User: The target is an HPr domain-containing protein from Cupriavidus: MSSPHGLQGRRATRLTTTASQFECNIQLSSNDCAADAKNVSEVMRLSARAGLRLRIQASGPDESVALRVICALLTD

The starting nanobody, numbered sequentially like the target, is: QLQLVESGGGLVQAGGSMRLSCAASGSSFSDFEGWHRQAPGKQRELVAAIVGDKLVYDDSVKGRFTISRDNTKNTVYLQMNSLKVEDTAVYYCARNDISGEDYFYWGQGTQVTVSS

Predicted structure:
Amino acid sequence: MSSPHGLQGRRATRLTTTASQFECNIQLSSNDCAADAKNVSEVMRLSARAGLRLRIQASGPDESVALRVICALLTD
Amino acid sequence: QLQLVESGGGLVQAGGSMRLSCAASGSSFSDFEGWHRQAPGKQRELVAAIVGDKLVYDDSVKGRFTISRDNTKNTVYLQMNSLKVEDTAVYYCARNDISGEDYFYWGQGTQVTVSS
């Protein structure tokens, strides 16, 4: 399970640019905070407020492969 | 700036094999390298990727396609076996560059045509 601390700084931009290659919508959430994975400002705000596990949800035509890639990136 | 150059595409009969190459011009570190494809009238789809030390494949190509990397040549390969007519598409390589500012780069694409 990926730590929200891994979403600060360059890791946030790496996640965002990687997520942006997919057609589907990709949401990251933790507790009562959520972020569009394609929006670096939202991802950084989520990282600053989150303290627990991240949930990743994808919705769209390429959702399955997008989840696999994003999960692999976050556990690296 | 990093440039990606695909090669190896062309015409092949169904059941055949083909290897695509994506050479990167420039020095960089990457934690995502992958291949997308786009058939006429269809959405672009990720086919295969190397993400850190993990391999990801779309279900439609699993068991038939293999992605690999040769670090000495800064080149990523897509070995495509047991090709089907539905694999016909323009194949694009994609890669991030995490050496400095995080950028994402696409190649210009290479046509793969599978005839029955």

Expert: All structures and outcomes here are computed predictions for the interface, not measurements.

User: The first round is G52→N + D102→P. Binder G52 grazes target D76, while D102 touches target T13 and R14 and hydrogen-bonds to T13. Would this variant outcompete the start?

Expert: Yes, by a wide predicted margin, so it becomes the baseline. N52 meets target D76 and hydrogen-bonds to L73's backbone. P102 keeps both neighbors without the hydrogen bond. Added contact or a stiffer CDR3 could explain the gain.

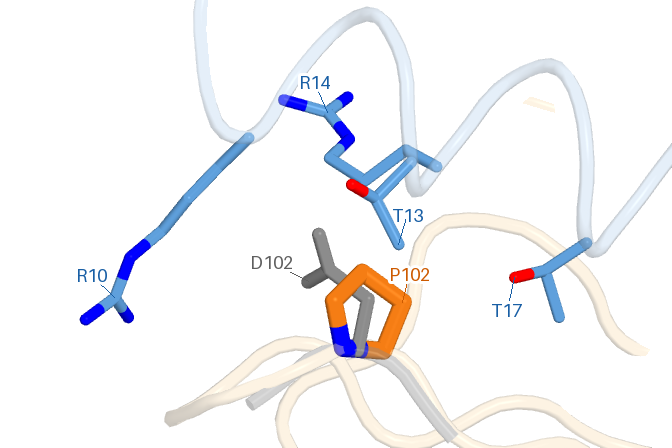
D102→P beside target T13 and R14, with the old side chain gray, the new one orange and target residues blue. In every panel, a dashed line is a polar contact in that particular model; the text goes by what most predictions agree on, which may be fewer bonds.

User: Binder V51 rests on target V69, A72 and L73, and K54 hydrogen-bonds to target A72's backbone. With V51→F + K54→S, would the complex be more or less stable?

Expert: Much less stable, the prediction says. No reliable binding arrangement emerges. Phenylalanine may crowd the target helix, or serine may fall short of it.

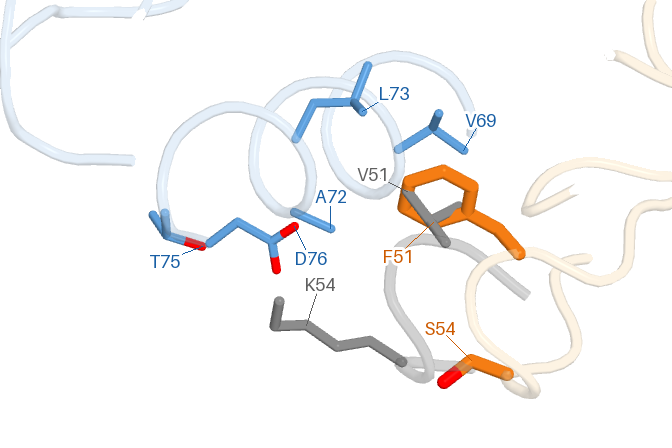
V51→F + K54→S near target V69, A72 and L73.

User: Binder D31 forms a salt bridge with target R14 and touches L73. Does D31→K hurt binding?

Expert: Yes, predicted binding suffers badly. The binder's placement becomes uncertain, plausibly because lysine turns attraction to target R14 into repulsion.

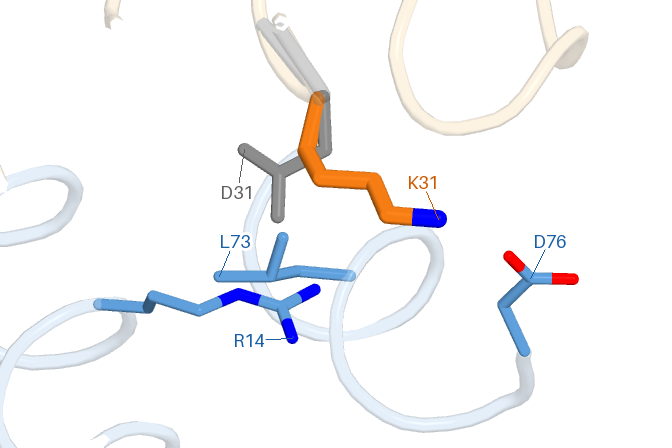
D31→K laid onto the baseline's pose, near target R14, L73 and D76.

User: Binder F32 lies against target Q21 and V69, and V51 against target V69, A72 and L73. How would binding shift with F32→N + V51→L?

Expert: It is expected to weaken sharply. There is no dependable structure to inspect, but losing the ring or lengthening valine could spoil the packing around target V69.

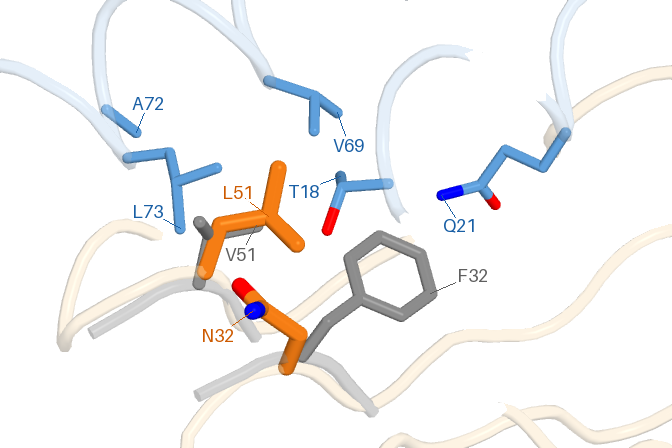
F32→N + V51→L laid onto the baseline's pose, near target Q21, V69 and L73.

User: Binder E33 has no steady partner, unlike F32 on target Q21 and V69. Would F32→Y + E33→G outcompete the baseline?

Expert: No, it is predicted to lose heavily, with no clear docking position. The added hydroxyl may fit poorly, or glycine may loosen CDR1.

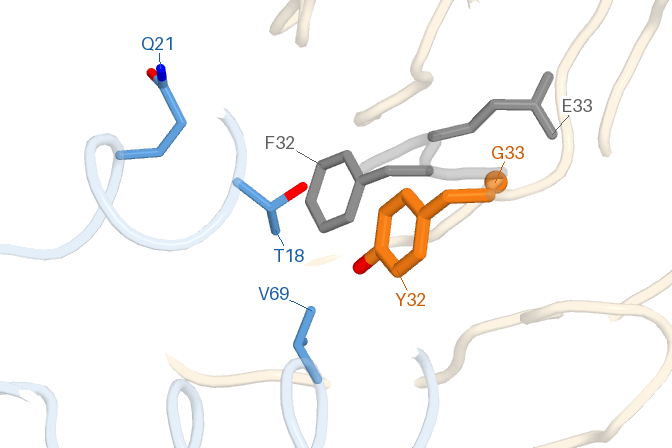
F32→Y + E33→G near target T18, Q21 and V69.

User: Binder D31 pairs with target R14 and touches L73, while Y103 only brushes target T17. Would D31→E + Y103→R make the complex more or less stable?

Expert: More stable in the prediction, and both swaps join the baseline. E31 keeps the salt bridge and lies against target R14 and L73, while R103 has no lasting contact. Binder F32 also gains target T18. Glutamate's reach may seat CDR1 better, though neither swap is isolated.

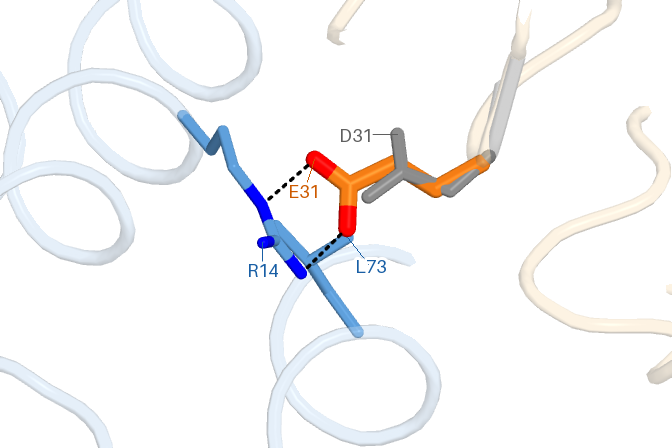
D31→E beside target R14 and L73.

User: In CDR3, N96 grazes target T18, and F104 covers target T18 and Q21. Does N96→T + F104→V hurt binding?

Expert: Yes, modelled binding weakens. T96 skims target T17, T18 and Q21, and V104 meets target T17 and Q21. Losing the broad ring may outweigh new backbone hydrogen bonds to target R10.

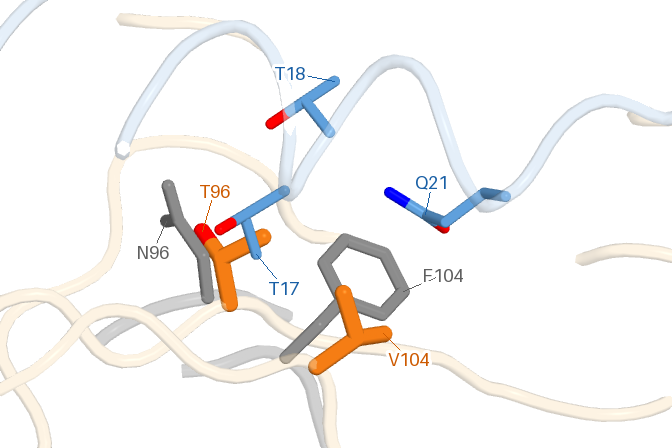
N96→T + F104→V near target T17, T18 and Q21.

User: Binder V56 sits on target R68 and V69, and F104 on target T18 and Q21. How would binding shift with V56→L + F104→Y?

Expert: It is predicted to weaken greatly. The complex has no trustworthy geometry. Both side chains grow, so crowding at either site is possible.

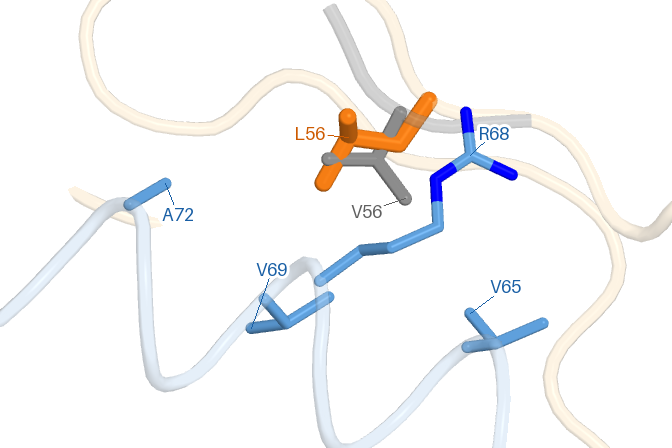
V56→L near target V65, R68 and V69.

User: Would N96→D, where the binder just brushes target T18, outcompete the baseline?

Expert: Plausibly not; the predictions look evenly matched, and N96 stays. D96 still grazes target T18, though binder F32 and F104 lose contact with it. A position this peripheral may simply tolerate the charge.

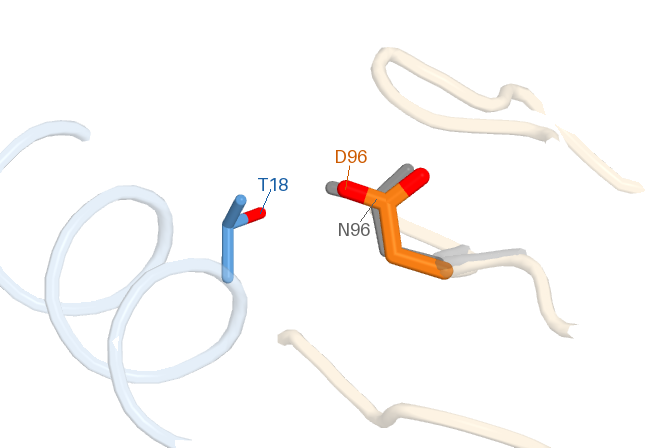
N96→D beside target T18.

User: This round is V56→L + F104→V, replacing the valine on target R68 and V69 and the ring on target T18 and Q21. Is the complex more or less stable?

Expert: Far less stable, as modelled. L56 keeps the same partners, V104 touches only target T17, and binder K54 stops packing against target A72. Leucine may fit awkwardly, or valine may cover too little surface.

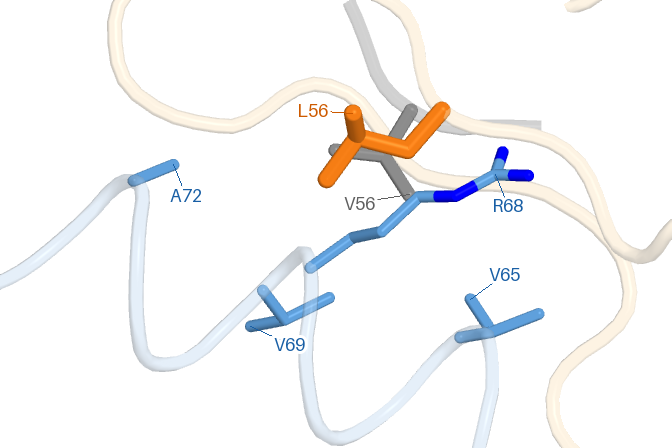
V56→L beside target R68, V69 and A72.

User: Binder E31 has its salt bridge to target R14, and V56 touches target R68 and V69. Does E31→W + V56→I hurt binding?

Expert: Yes, the computed loss is large. W31 still leans on target R14 and L73, and I56 retains valine's partners. The missing salt bridge is the likeliest cause, although isoleucine's bulk may contribute.

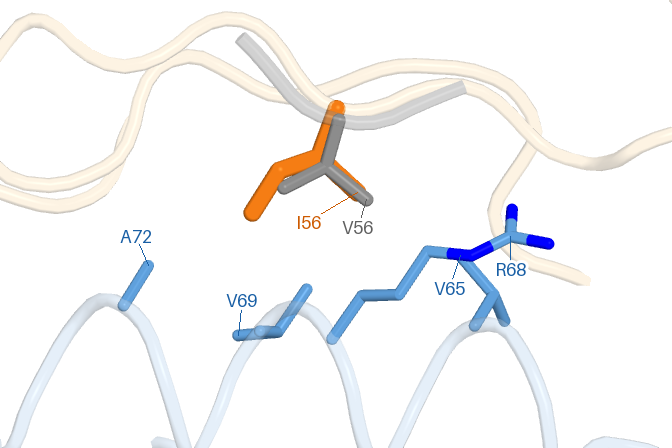
V56→I near target V65, R68 and V69.

User: Binder Y57 hydrogen-bonds through its backbone to target R68. How would binding shift with Y57→F?

Expert: It is not expected to shift, so the baseline keeps Y57. F57 makes the same backbone bond, which probably explains why the hydroxyl is dispensable.

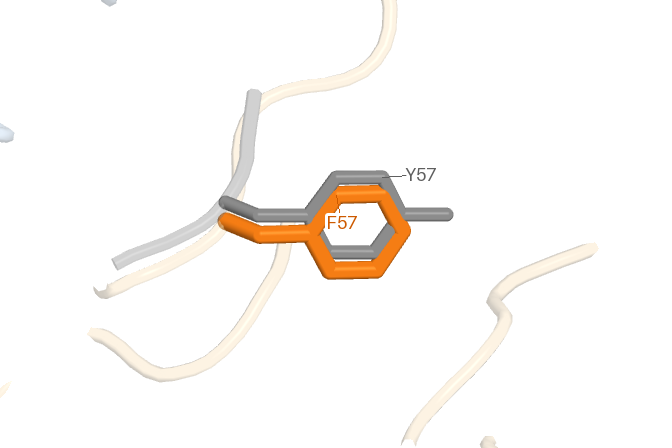
Y57→F, with no target residue close enough to draw.

User: Binder N96 still only skims target T18. Would N96→T alone outcompete the baseline?

Expert: Yes, it is predicted to, and it carries forward. T96 merely grazes target T17 and T18, but binder G100 gains a backbone hydrogen bond to target R10, and binder P102 reaches target T17. Branched threonine may reshape CDR3 favorably. This also points to F104→V as the liability when the two were paired.

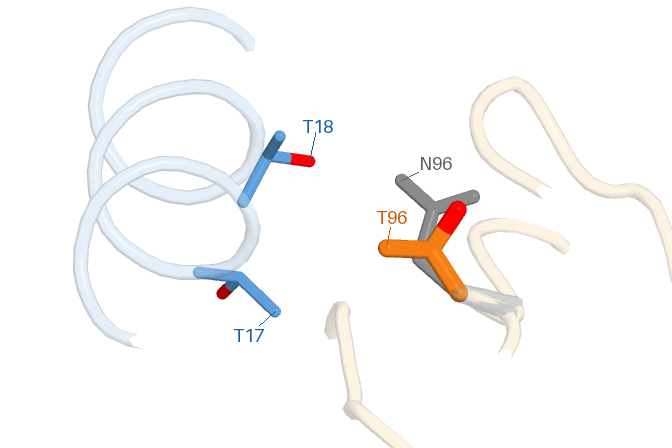
N96→T beside target T17 and T18.

User: Binder V51 contacts target V69, A72 and L73, and F104 now rests on target T17 and Q21. Would V51→M + F104→T leave the complex more or less stable?

Expert: Much less stable, by prediction. M51 keeps all three partners, but T104 holds only target Q21, and binder E31, F32 and K54 each lose an interaction. Methionine may displace its neighbors while threonine gives up the ring's coverage.

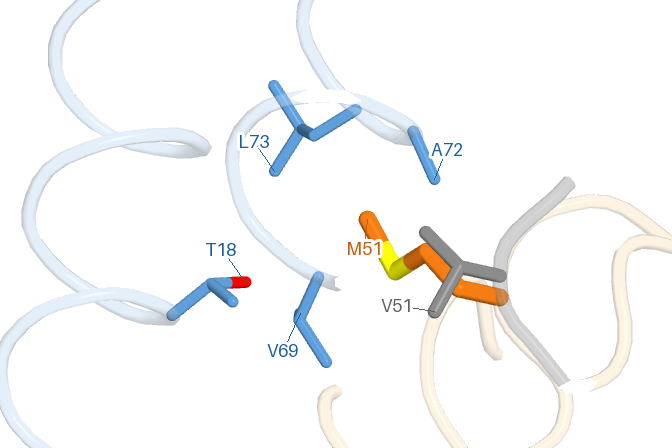
V51→M near target V69, A72 and L73.

User: Does E31→Q + V51→I hurt binding? E31 is the binder's charge partner for target R14, and V51 nestles against target V69, A72 and L73.

Expert: Yes, predicted binding drops steeply, and no convincing arrangement appears. Neutral glutamine cannot form the salt bridge, and isoleucine adds bulk, so either could be responsible.

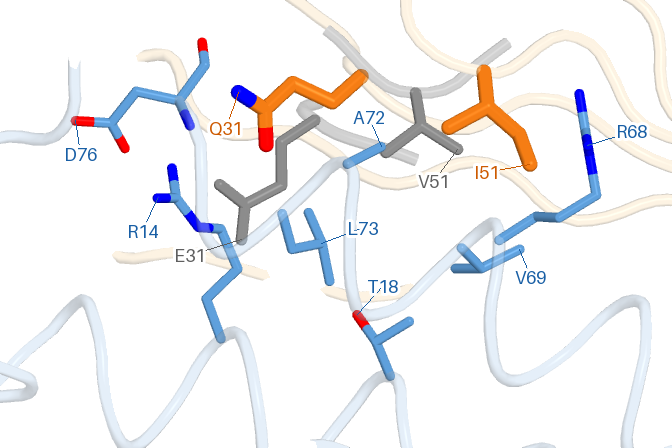
E31→Q + V51→I near target R14, V69, A72 and L73.

User: How would binding shift with V51→L alone, on that same target patch of V69, A72 and L73?

Expert: It is expected to weaken greatly. The binder cannot be placed reliably. Since leucine is also hydrophobic, the patch seems to need valine's size and shape, consistent with the losses in rounds containing phenylalanine, methionine or isoleucine there.

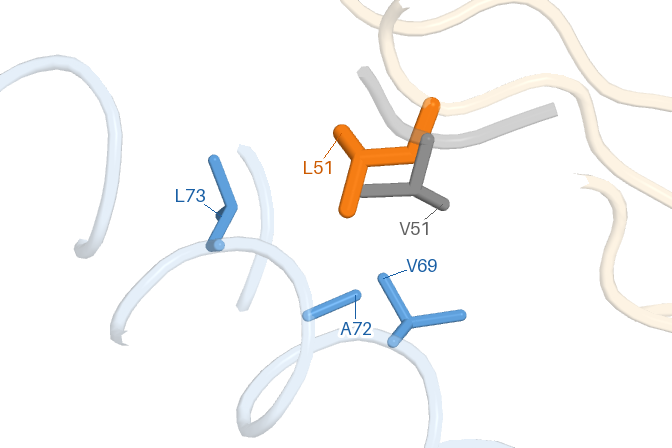
V51→L beside target V69, A72 and L73.

User: Which design comes out best, and what does this target want?

Expert: The best carries D31→E + G52→N + N96→T + D102→P + Y103→R and is predicted to bind far better than the start: QLQLVESGGGLVQAGGSMRLSCAASGSSFSEFEGWHRQAPGKQRELVAAIVNDKLVYDDSVKGRFTISRDNTKNTVYLQMNSLKVEDTAVYYCARTDISGEPRFYWGQGTQVTVSS

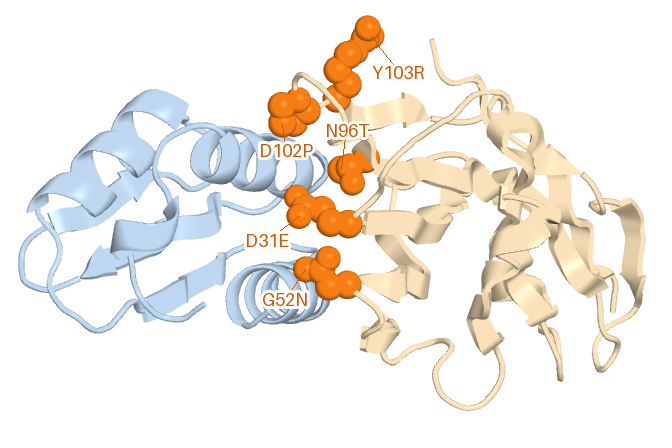
The final complex, with the target pale blue, the binder pale orange and side chains that differ from the start as orange spheres.

The predictions favor an acidic residue at binder position 31, facing target R14, and a compact valine at binder 51, against the helical patch of target V69, A72 and L73. Paired swaps also suggest keeping binder V56 on target R68 and V69, and phenylalanines at binder 32 and 104 around target Q21.

In CDR3, they favor threonine at 96, apparently for its effect on the loop. Binder N52 at target D76 and binder P102 along target T13, R14 and T17 are favored as a pair. The framework adds contacts that no swap probes, including binder H36 with target Q21 and binder D59 with target R68.

The predictions argue against lysine at binder 31 and leucine at 51. With less certainty, since those swaps come in pairs, they also disfavor neutral residues at 31, other larger side chains at 51 or 56, and replacing either phenylalanine.